The binder covers a patch of the ribonuclease P protein component from Cytophagia, made up of exposed strands, the end of a helix and nearby loops, where aromatic side chains lie among lysines.

Target sequence: MNYRLPKSERLHADKLIKELFNEGSSFFLYPFKVQFIVKKDQGSGTSEVLFSVSKKKIKKAVGRNFVKRRMREAYRLNKGLIPSTAPAMCIGLIYVSSDLMEFSEIETKIIMALKKLASIVSEN

Starting minibinder, 63 residues: MTREEFFDIALEIAEEYAKKHGYSLSGLEGHILYKEKYNTTHWYVYDENGKLLDRFTVRRPPQ

Predicted structure:
């Protein structure tokens, strides 16, 4: 299994980020707001993810970085839940709780979010 | 207001609703799907066993 999260799977292009938030769809599974959109280039492209932690909810950068690292690890370990036959997406995972949740709890919710994404994109 | 700004406002309202009714936030789910035109978000509250306890909507606030 491939558990790596290379730079090619990290969303960083400003145009794509603007498209994600202006045109994308959203759902919420506490503590995550999930933003997503199918990439315009339908070929063998790679899904790209960004991780964000609400500054309104977690004021200190140390706390936000702590949560963001756990989110990245949970995603890295579980991204295979989206089947390779699914279209490539831009995905935003935004943590909006004031709690510094434990890794197991974060991972459980990330798994739920990825399964929901897989279901949504398979039904279209 | 943008679609994202509306969802953020709706989320704040949904969290307040859940708190008022004594629900755990851990069971709160919500969505507004791609190309939604009705300015309405749909919310679901589940218990720890996945049983649906409540559902409600939040509409775009007045200008």
């Amino acid at each position: 299994m491939n558990y790596r999260l290379p730079k090619s799977e990290r969303l960083h292009a400003d145009k794509l980020i603007k498209e994600l938030f202006n045109e994308g769809s959203s759902f919420f599974l506490y503590p995550f707001k999930v933003q997503f959109i199918v990439k315009k280039d339908q070929g063998s492209g790679t899904s790209e993810v960004l991780f964000s932690v609400s500054k309104k909810k977690i004021k200190k950068a140390v706390g936000r970085n702590f949560v963001k690292r756990r989110m990245r690890e949970a995603y890295r370990l579980n991204k295979g839940l989206i089947p390779s036959t699914a279209p490539a997406m831009c995905i935003g995972l935004i943590y909006v709780s004031s709690d510094l949740m434990e890794f197991s709890e974060i991972e459980t919710k990330i798994i739920m979010a990825l399964k929901k994404l897989a279901s949504i994109v398979s039904e279209n | 207001m943008t679609r994202e700004e509306f969802f953020d406002i709706a989320l704040e309202i949904a969290e307040e609703y859940a708190k008022k009714h004594g629900y755990s936030l851990s069971g709160l789910e919500g969505h507004i799907l791609y190309k939604e035109k009705y300015n309405t978000t749909h919310w679901y509250v589940y218990d720890e066993n996945g049983k649906l306890l409540d559902r409600f909507t939040v509409r775009r606030p007045p200008q």

Every structure and outcome here is computed, and nothing is measured. Each mutant is compared with the parent, the best design up to that point, and all mutations are in the binder.

Problem: Binder Ser26, in a loop, hydrogen bonds through its backbone to target Lys109. What does p.Ser26Asn do to the predicted strength of the complex?

Solution: It strengthens it, and the mutant becomes the parent. Asn26 keeps the backbone bond and also reaches that lysine with its side chain, probably because the amide extends farther than serine's hydroxyl.

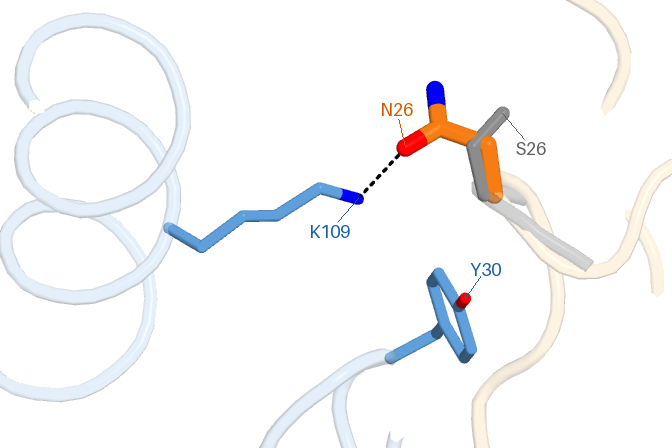
p.Ser26Asn with target Tyr30 and Lys109, showing the old side chain in gray, the new one in orange and target residues in blue. Throughout, dashed lines are the polar contacts of just the one model drawn; the text goes by what most predictions agree on, which may be fewer bonds.

Problem: Binder Phe7, in the first helix, rests against target Ser26, Phe27, Phe28 and Lys33. How would p.Phe7Tyr change modelled engagement with the target?

Solution: It weakens engagement. Tyr7 retains only target Lys33. Binder His31 trades target Phe27 for a hydrogen bond to Lys116, and binder Arg3 and Glu4 lose polar contacts. The site seems to have little room for an added hydroxyl.

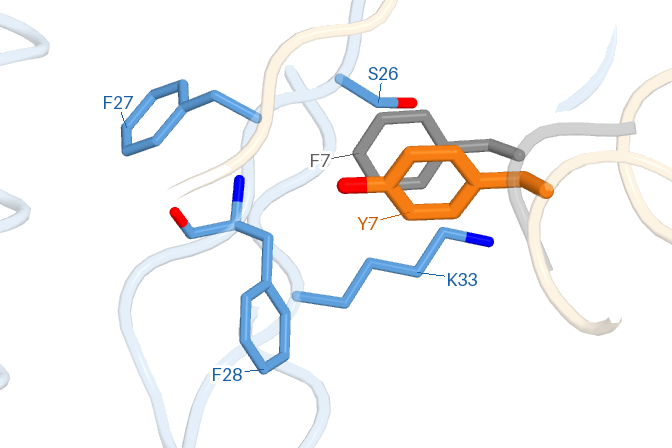
p.Phe7Tyr with target Ser26, Phe27, Phe28 and Lys33.

Problem: Binder His21, in the first helix, has no lasting contact with the target. Is p.His21Asn worth pursuing for binding?

Solution: Not for binding, which is predicted to stay about the same, so the parent stands. Asn21 also keeps clear of the target, which likely explains the indifference.

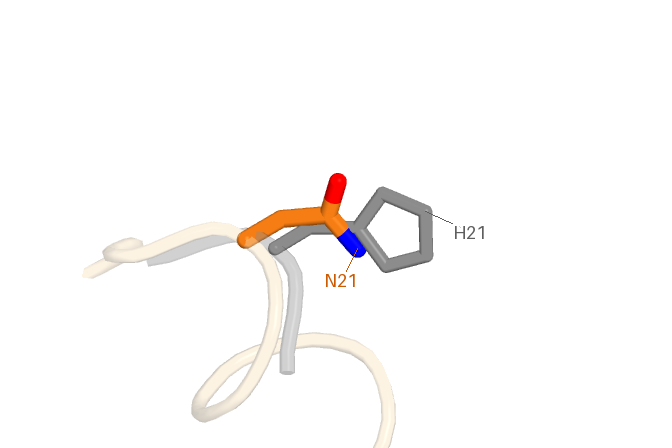
p.His21Asn, with no target residue near enough to draw.

Problem: Binder Leu11, in the first helix, leans on target Phe28, while loop residue Glu36 sits away from the interface. Does p.Leu11Gln/p.Glu36Arg improve complementarity?

Solution: No, predicted binding worsens. Gln11 still meets target Phe28, and Arg36 finds no partner. A polar amide may suit the aromatic ring less well than leucine does, but the effects of the two mutations cannot be separated.

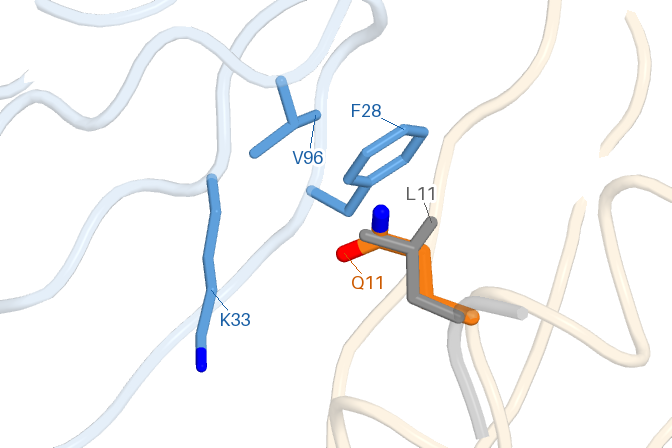
p.Leu11Gln with target Phe28, Lys33 and Val96.

Problem: Binder Gly30, in the first strand, forms a backbone-to-backbone hydrogen bond with target Phe28. What does p.Gly30Leu do to the computed strength of the complex?

Solution: It weakens it greatly. The mutant has no reliable bound arrangement, so its contacts cannot be read. A side chain here plausibly crowds the place where binder and target strands pair.

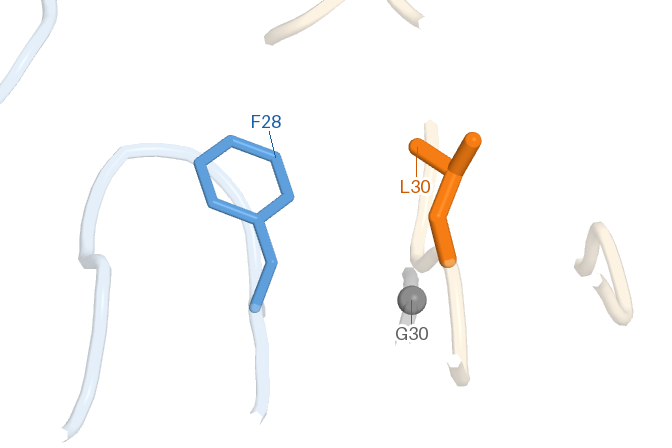
p.Gly30Leu laid onto the parent's pose, with target Phe28.

Problem: In the first helix, binder Glu4 touches target Phe21 and forms a salt bridge with target Lys33, while Ile9 has no regular partner on the target. How would p.Glu4Met/p.Ile9Glu change engagement?

Solution: It strengthens predicted engagement, and both mutations enter the parent. Met4 keeps target Phe21 without the salt bridge, and Glu9 stays off the interface. Binder Leu11 gains target Lys33, and binder Ile32 settles against target Ser26 and Phe27 as binder Phe7 and His31 leave that ring. Methionine may suit its aromatic neighbor, and extra negative charge may suit a basic target, but neither mutation is tested alone.

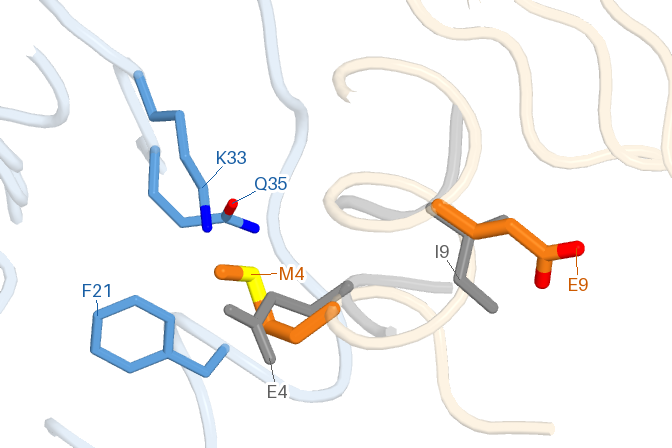
p.Glu4Met/p.Ile9Glu with target Phe21, Lys33 and Gln35.

Problem: Binder Ile32, in the first strand, now lies against target Ser26 and Phe27. Is p.Ile32Ser worth pursuing?

Solution: No, it is predicted to bind far worse. Ser32 makes a backbone hydrogen bond with target Ser26 but gives up the packing, and binder Arg3 and Tyr34 lose hydrogen bonds to target Gly24 and Ser26, respectively. Serine is probably too small and polar to replace isoleucine's cover.

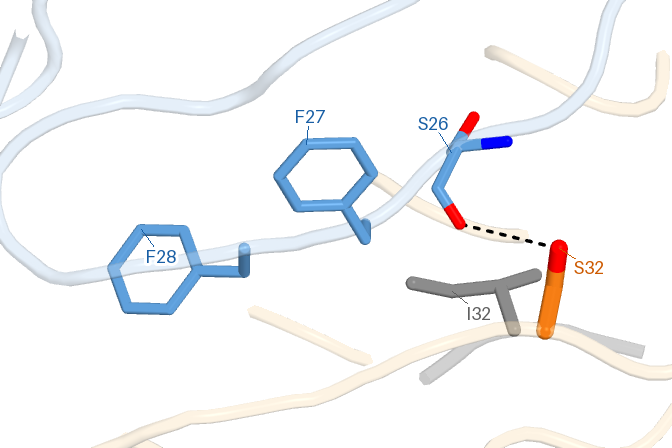
p.Ile32Ser with target Ser26, Phe27 and Phe28.

Problem: Binder Leu25, in a loop, touches target Tyr30, and binder Gly30 pairs with the backbone of target Phe28. Does p.Leu25Met/p.Gly30Tyr improve complementarity?

Solution: No, predicted binding worsens sharply, and the model cannot place the binder with any certainty. Given the earlier leucine result, replacing the glycine is the likelier cause, though methionine's share is unknown.

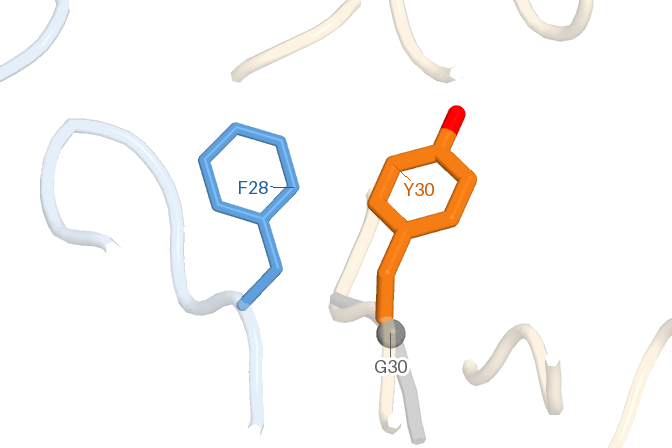
p.Gly30Tyr with target Phe28.

Problem: Binder Asn39, in the second strand, makes no consistent contact with the target. What does p.Asn39Phe do to the predicted strength of the complex?

Solution: It strengthens it, and Phe39 is carried forward. The new ring does not settle on the target either, so the contacts leave the gain unexplained. An effect on the binder's own fold is one possibility.

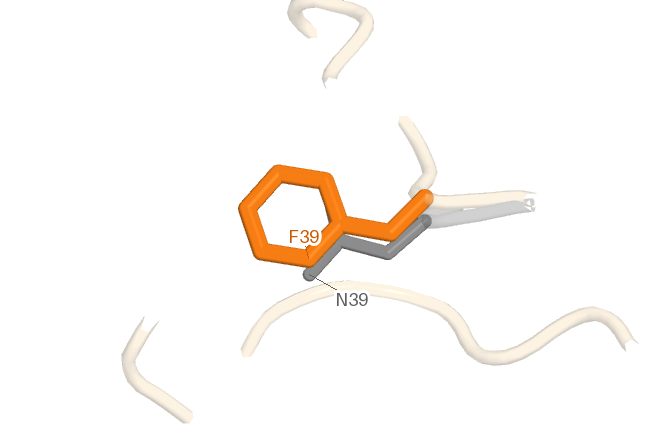
p.Asn39Phe, with no target residue near enough to draw.

Problem: Binder Asp8, in the first helix, forms a salt bridge with target Lys33. How would p.Asp8Glu change modelled engagement?

Solution: It leaves engagement about the same, and the parent is kept. The longer Glu8 loses the bridge and only grazes target Lys56. Binder Phe7 exchanges target Ser26 for Val96, while binder Arg3 and Met4 each shed a contact. This salt bridge appears dispensable, at least when the charge remains.

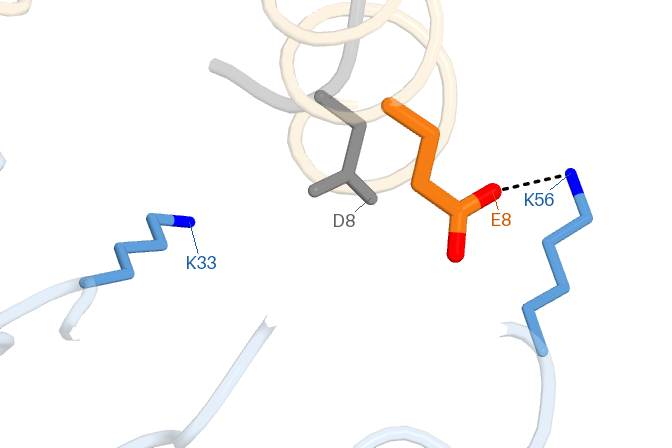
p.Asp8Glu with target Lys33 and Lys56.

Problem: Binder Leu11 sits against target Phe28 and Lys33 in the present parent. Is p.Leu11Ile worth pursuing?

Solution: No, it is expected to bind worse. Ile11 keeps both partners, and binder Met4 and Phe7 gain contacts, but binder Ile32 leaves target Phe27 and binder Tyr34 leaves target Ser26. Branching closer to the backbone may shift the helix, suggesting that leucine's shape matters as well as its hydrophobicity.

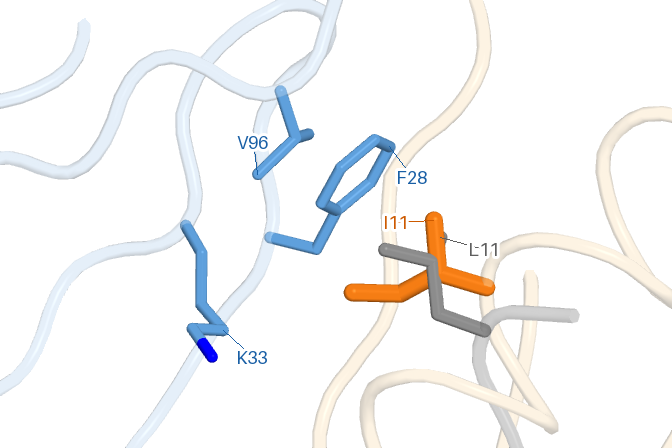
p.Leu11Ile with target Phe28, Lys33 and Val96.

Problem: Binder Phe7 currently contacts target Ser26, Phe28 and Lys33. Does p.Phe7Trp improve complementarity?

Solution: No, computed binding worsens greatly. Trp7 keeps those partners and adds target Phe27, yet binder Ile32 loses its packing and binder Tyr34 its hydrogen bond to target Ser26. The larger ring seems to win its contact by displacing the neighboring binder strand.

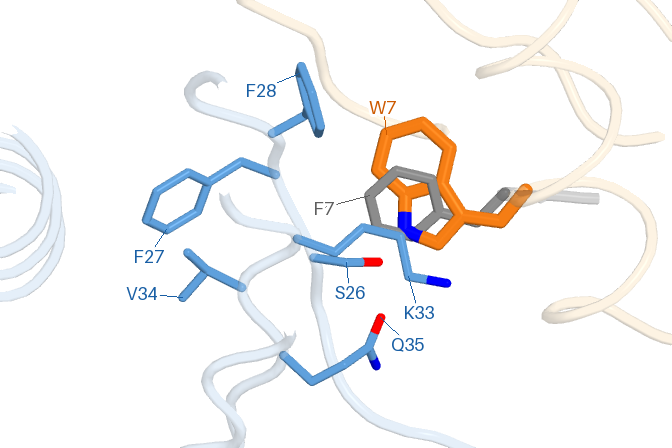
p.Phe7Trp with target Ser26, Phe27, Phe28, Lys33, Val34 and Gln35.

Problem: Binder Tyr34, in the first strand, lies along target Ser25 and Ser26 and hydrogen bonds to the latter. What does p.Tyr34Phe do to the predicted strength of the complex?

Solution: It weakens it. Phe34 merely brushes target Gly24 and Ser26. Since only the hydroxyl is removed, its hydrogen bond probably holds the ring against this polar stretch.

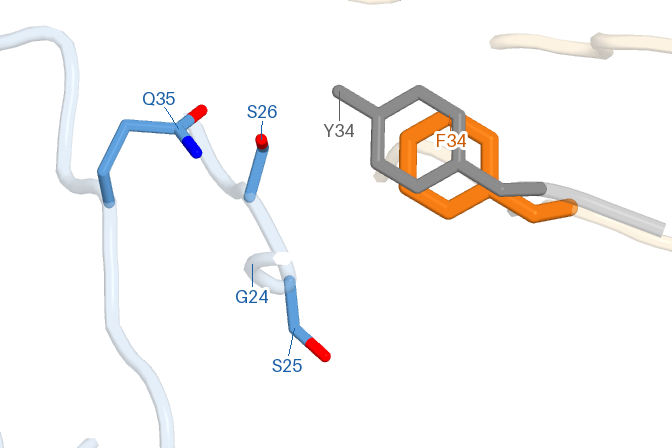
p.Tyr34Phe with target Gly24, Ser25, Ser26 and Gln35.

Problem: Binder Leu25 rests on target Tyr30. How would p.Leu25Tyr change engagement?

Solution: It leaves predicted engagement essentially unchanged and is not adopted. Tyr25 meets the same target ring, while binder Glu12 loses its salt bridge to target Lys56. The loop seems to have room for a larger residue without profiting from it.

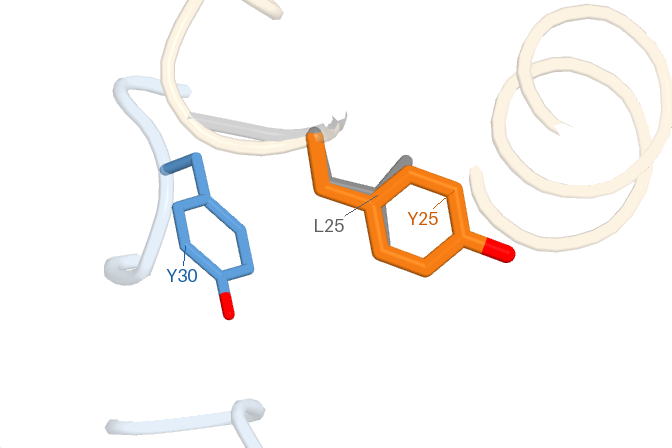
p.Leu25Tyr with target Tyr30.

Problem: The parent's Phe7 fits against target Ser26, Phe28 and Lys33. Is p.Phe7Met worth pursuing?

Solution: No, it is predicted to bind much worse. Met7 touches target Phe27, Phe28 and Lys33 but not Ser26, to which binder Tyr34 also loses its hydrogen bond. Together with tyrosine and tryptophan, this suggests a site matched to the size and flat shape of phenylalanine.

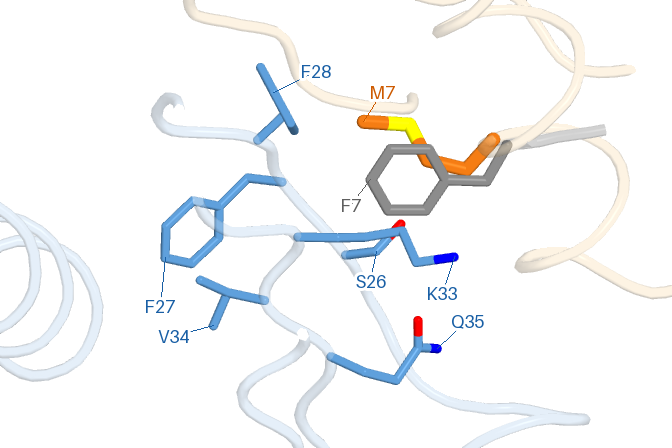
p.Phe7Met with target Ser26, Phe27, Phe28, Lys33, Val34 and Gln35.

Problem: Binder Gly30 meets target Phe28 through backbone alone. Does p.Gly30Asn improve complementarity?

Solution: No, modelled binding worsens greatly. Asn30 keeps the backbone bond and touches target Phe28, but binder Ile32 moves from target Ser26 toward Phe36 and Ile120, and binder Arg3 and Leu11 lose contacts. Even a modest side chain apparently disturbs how the strand lies.

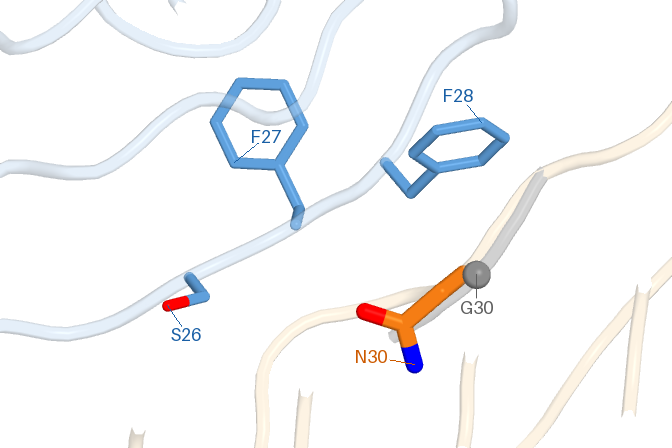
p.Gly30Asn with target Ser26, Phe27 and Phe28.

Problem: The parent still has Leu25 beside target Tyr30. What does p.Leu25Lys do to the predicted strength of the complex?

Solution: Nothing notable, so leucine stays. Lys25 also touches target Tyr30, perhaps using its hydrocarbon stem while its charge remains in water.

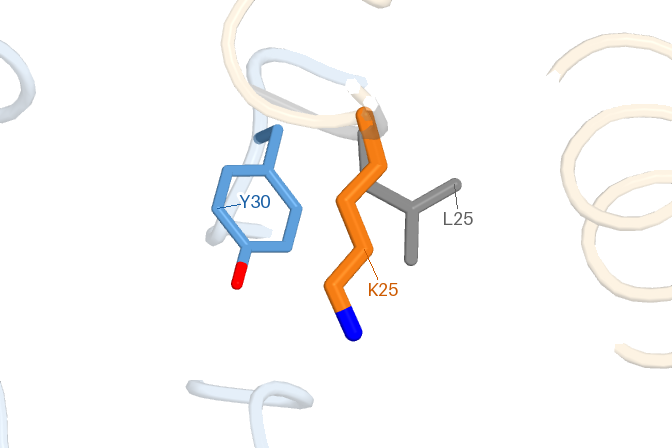
p.Leu25Lys with target Tyr30.

Problem: Binder Leu25 contacts target Tyr30, while His31, in the first strand, no longer has a regular partner. How would p.Leu25Pro/p.His31Glu change engagement?

Solution: It leaves computed engagement about level, and neither mutation is kept. Pro25 maintains the contact with target Tyr30, and Glu31 only skims target Lys116. Both positions look tolerant, although opposing effects could cancel.

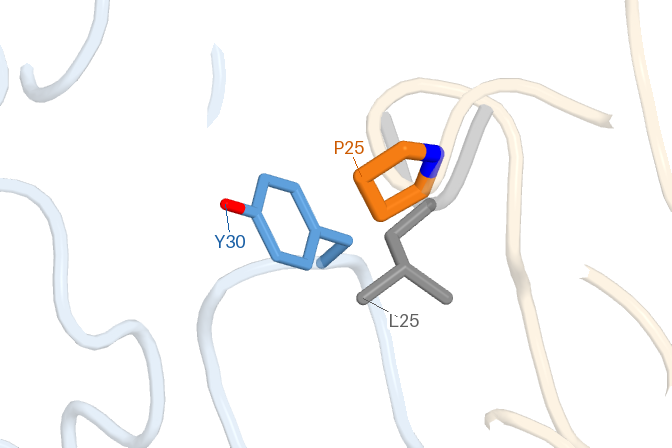
p.Leu25Pro with target Tyr30.

Problem: Binder Leu28, in the first strand, nestles against target Phe28 and makes a backbone-to-backbone hydrogen bond with target Tyr30. Is p.Leu28Lys worth pursuing?

Solution: No, it is predicted to bind far worse, and no trustworthy complex emerges. Placing a positive charge in the nonpolar cluster around target Phe28 is the likely cost.

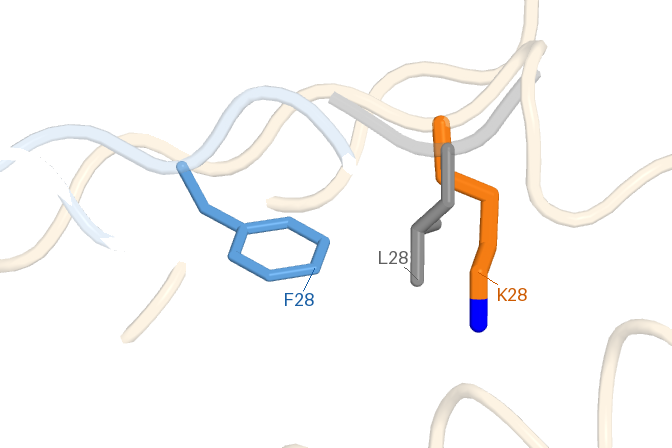
p.Leu28Lys with target Phe28.

The best design overall carries p.Glu4Met/p.Ile9Glu/p.Ser26Asn/p.Asn39Phe. It is predicted to bind far better than the starting design, with a confidently modelled interface.

Final sequence: MTRMEFFDEALEIAEEYAKKHGYSLNGLEGHILYKEKYFTTHWYVYDENGKLLDRFTVRRPPQ

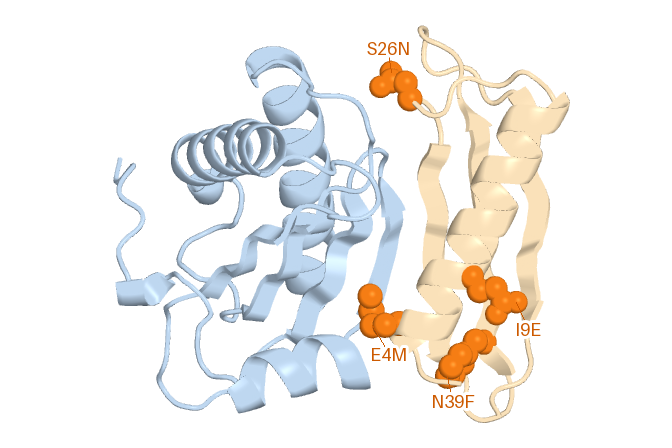
The whole final complex, with the target in pale blue, the binder in pale orange and side chains that differ from the start as orange spheres.

The predictions favor a binder that pairs a strand with the target's backbone at Phe28 and Tyr30 and surrounds the Phe28 ring with nonpolar side chains. Binder Phe7, Leu11 and Leu28 supply that cover, along with the untested Trp43. Farther along the strand, the models favor glycine at binder position 30, hydrophobic isoleucine at 32 against target Ser26 and Phe27, and tyrosine at 34, whose hydroxyl reaches target Ser26.

Around this core, they favor binder Asn26 near target Lys109, although only its backbone bond persists in the final model, as well as Met4 and Glu9 as a pair, and Phe39 for reasons the contacts do not reveal. Binder Asp8, Glu12 and Glu15 face target Lys33, Lys56 and Lys57, but the first two bridges can each be lost with little predicted cost. Binder positions 21 and 25 appear forgiving.

The changes to avoid, on these predictions, are adding a side chain at binder position 30, altering the size or shape of Phe7 or Leu11, putting a charge at 28 or a small polar residue at 32, and removing the hydroxyl of Tyr34.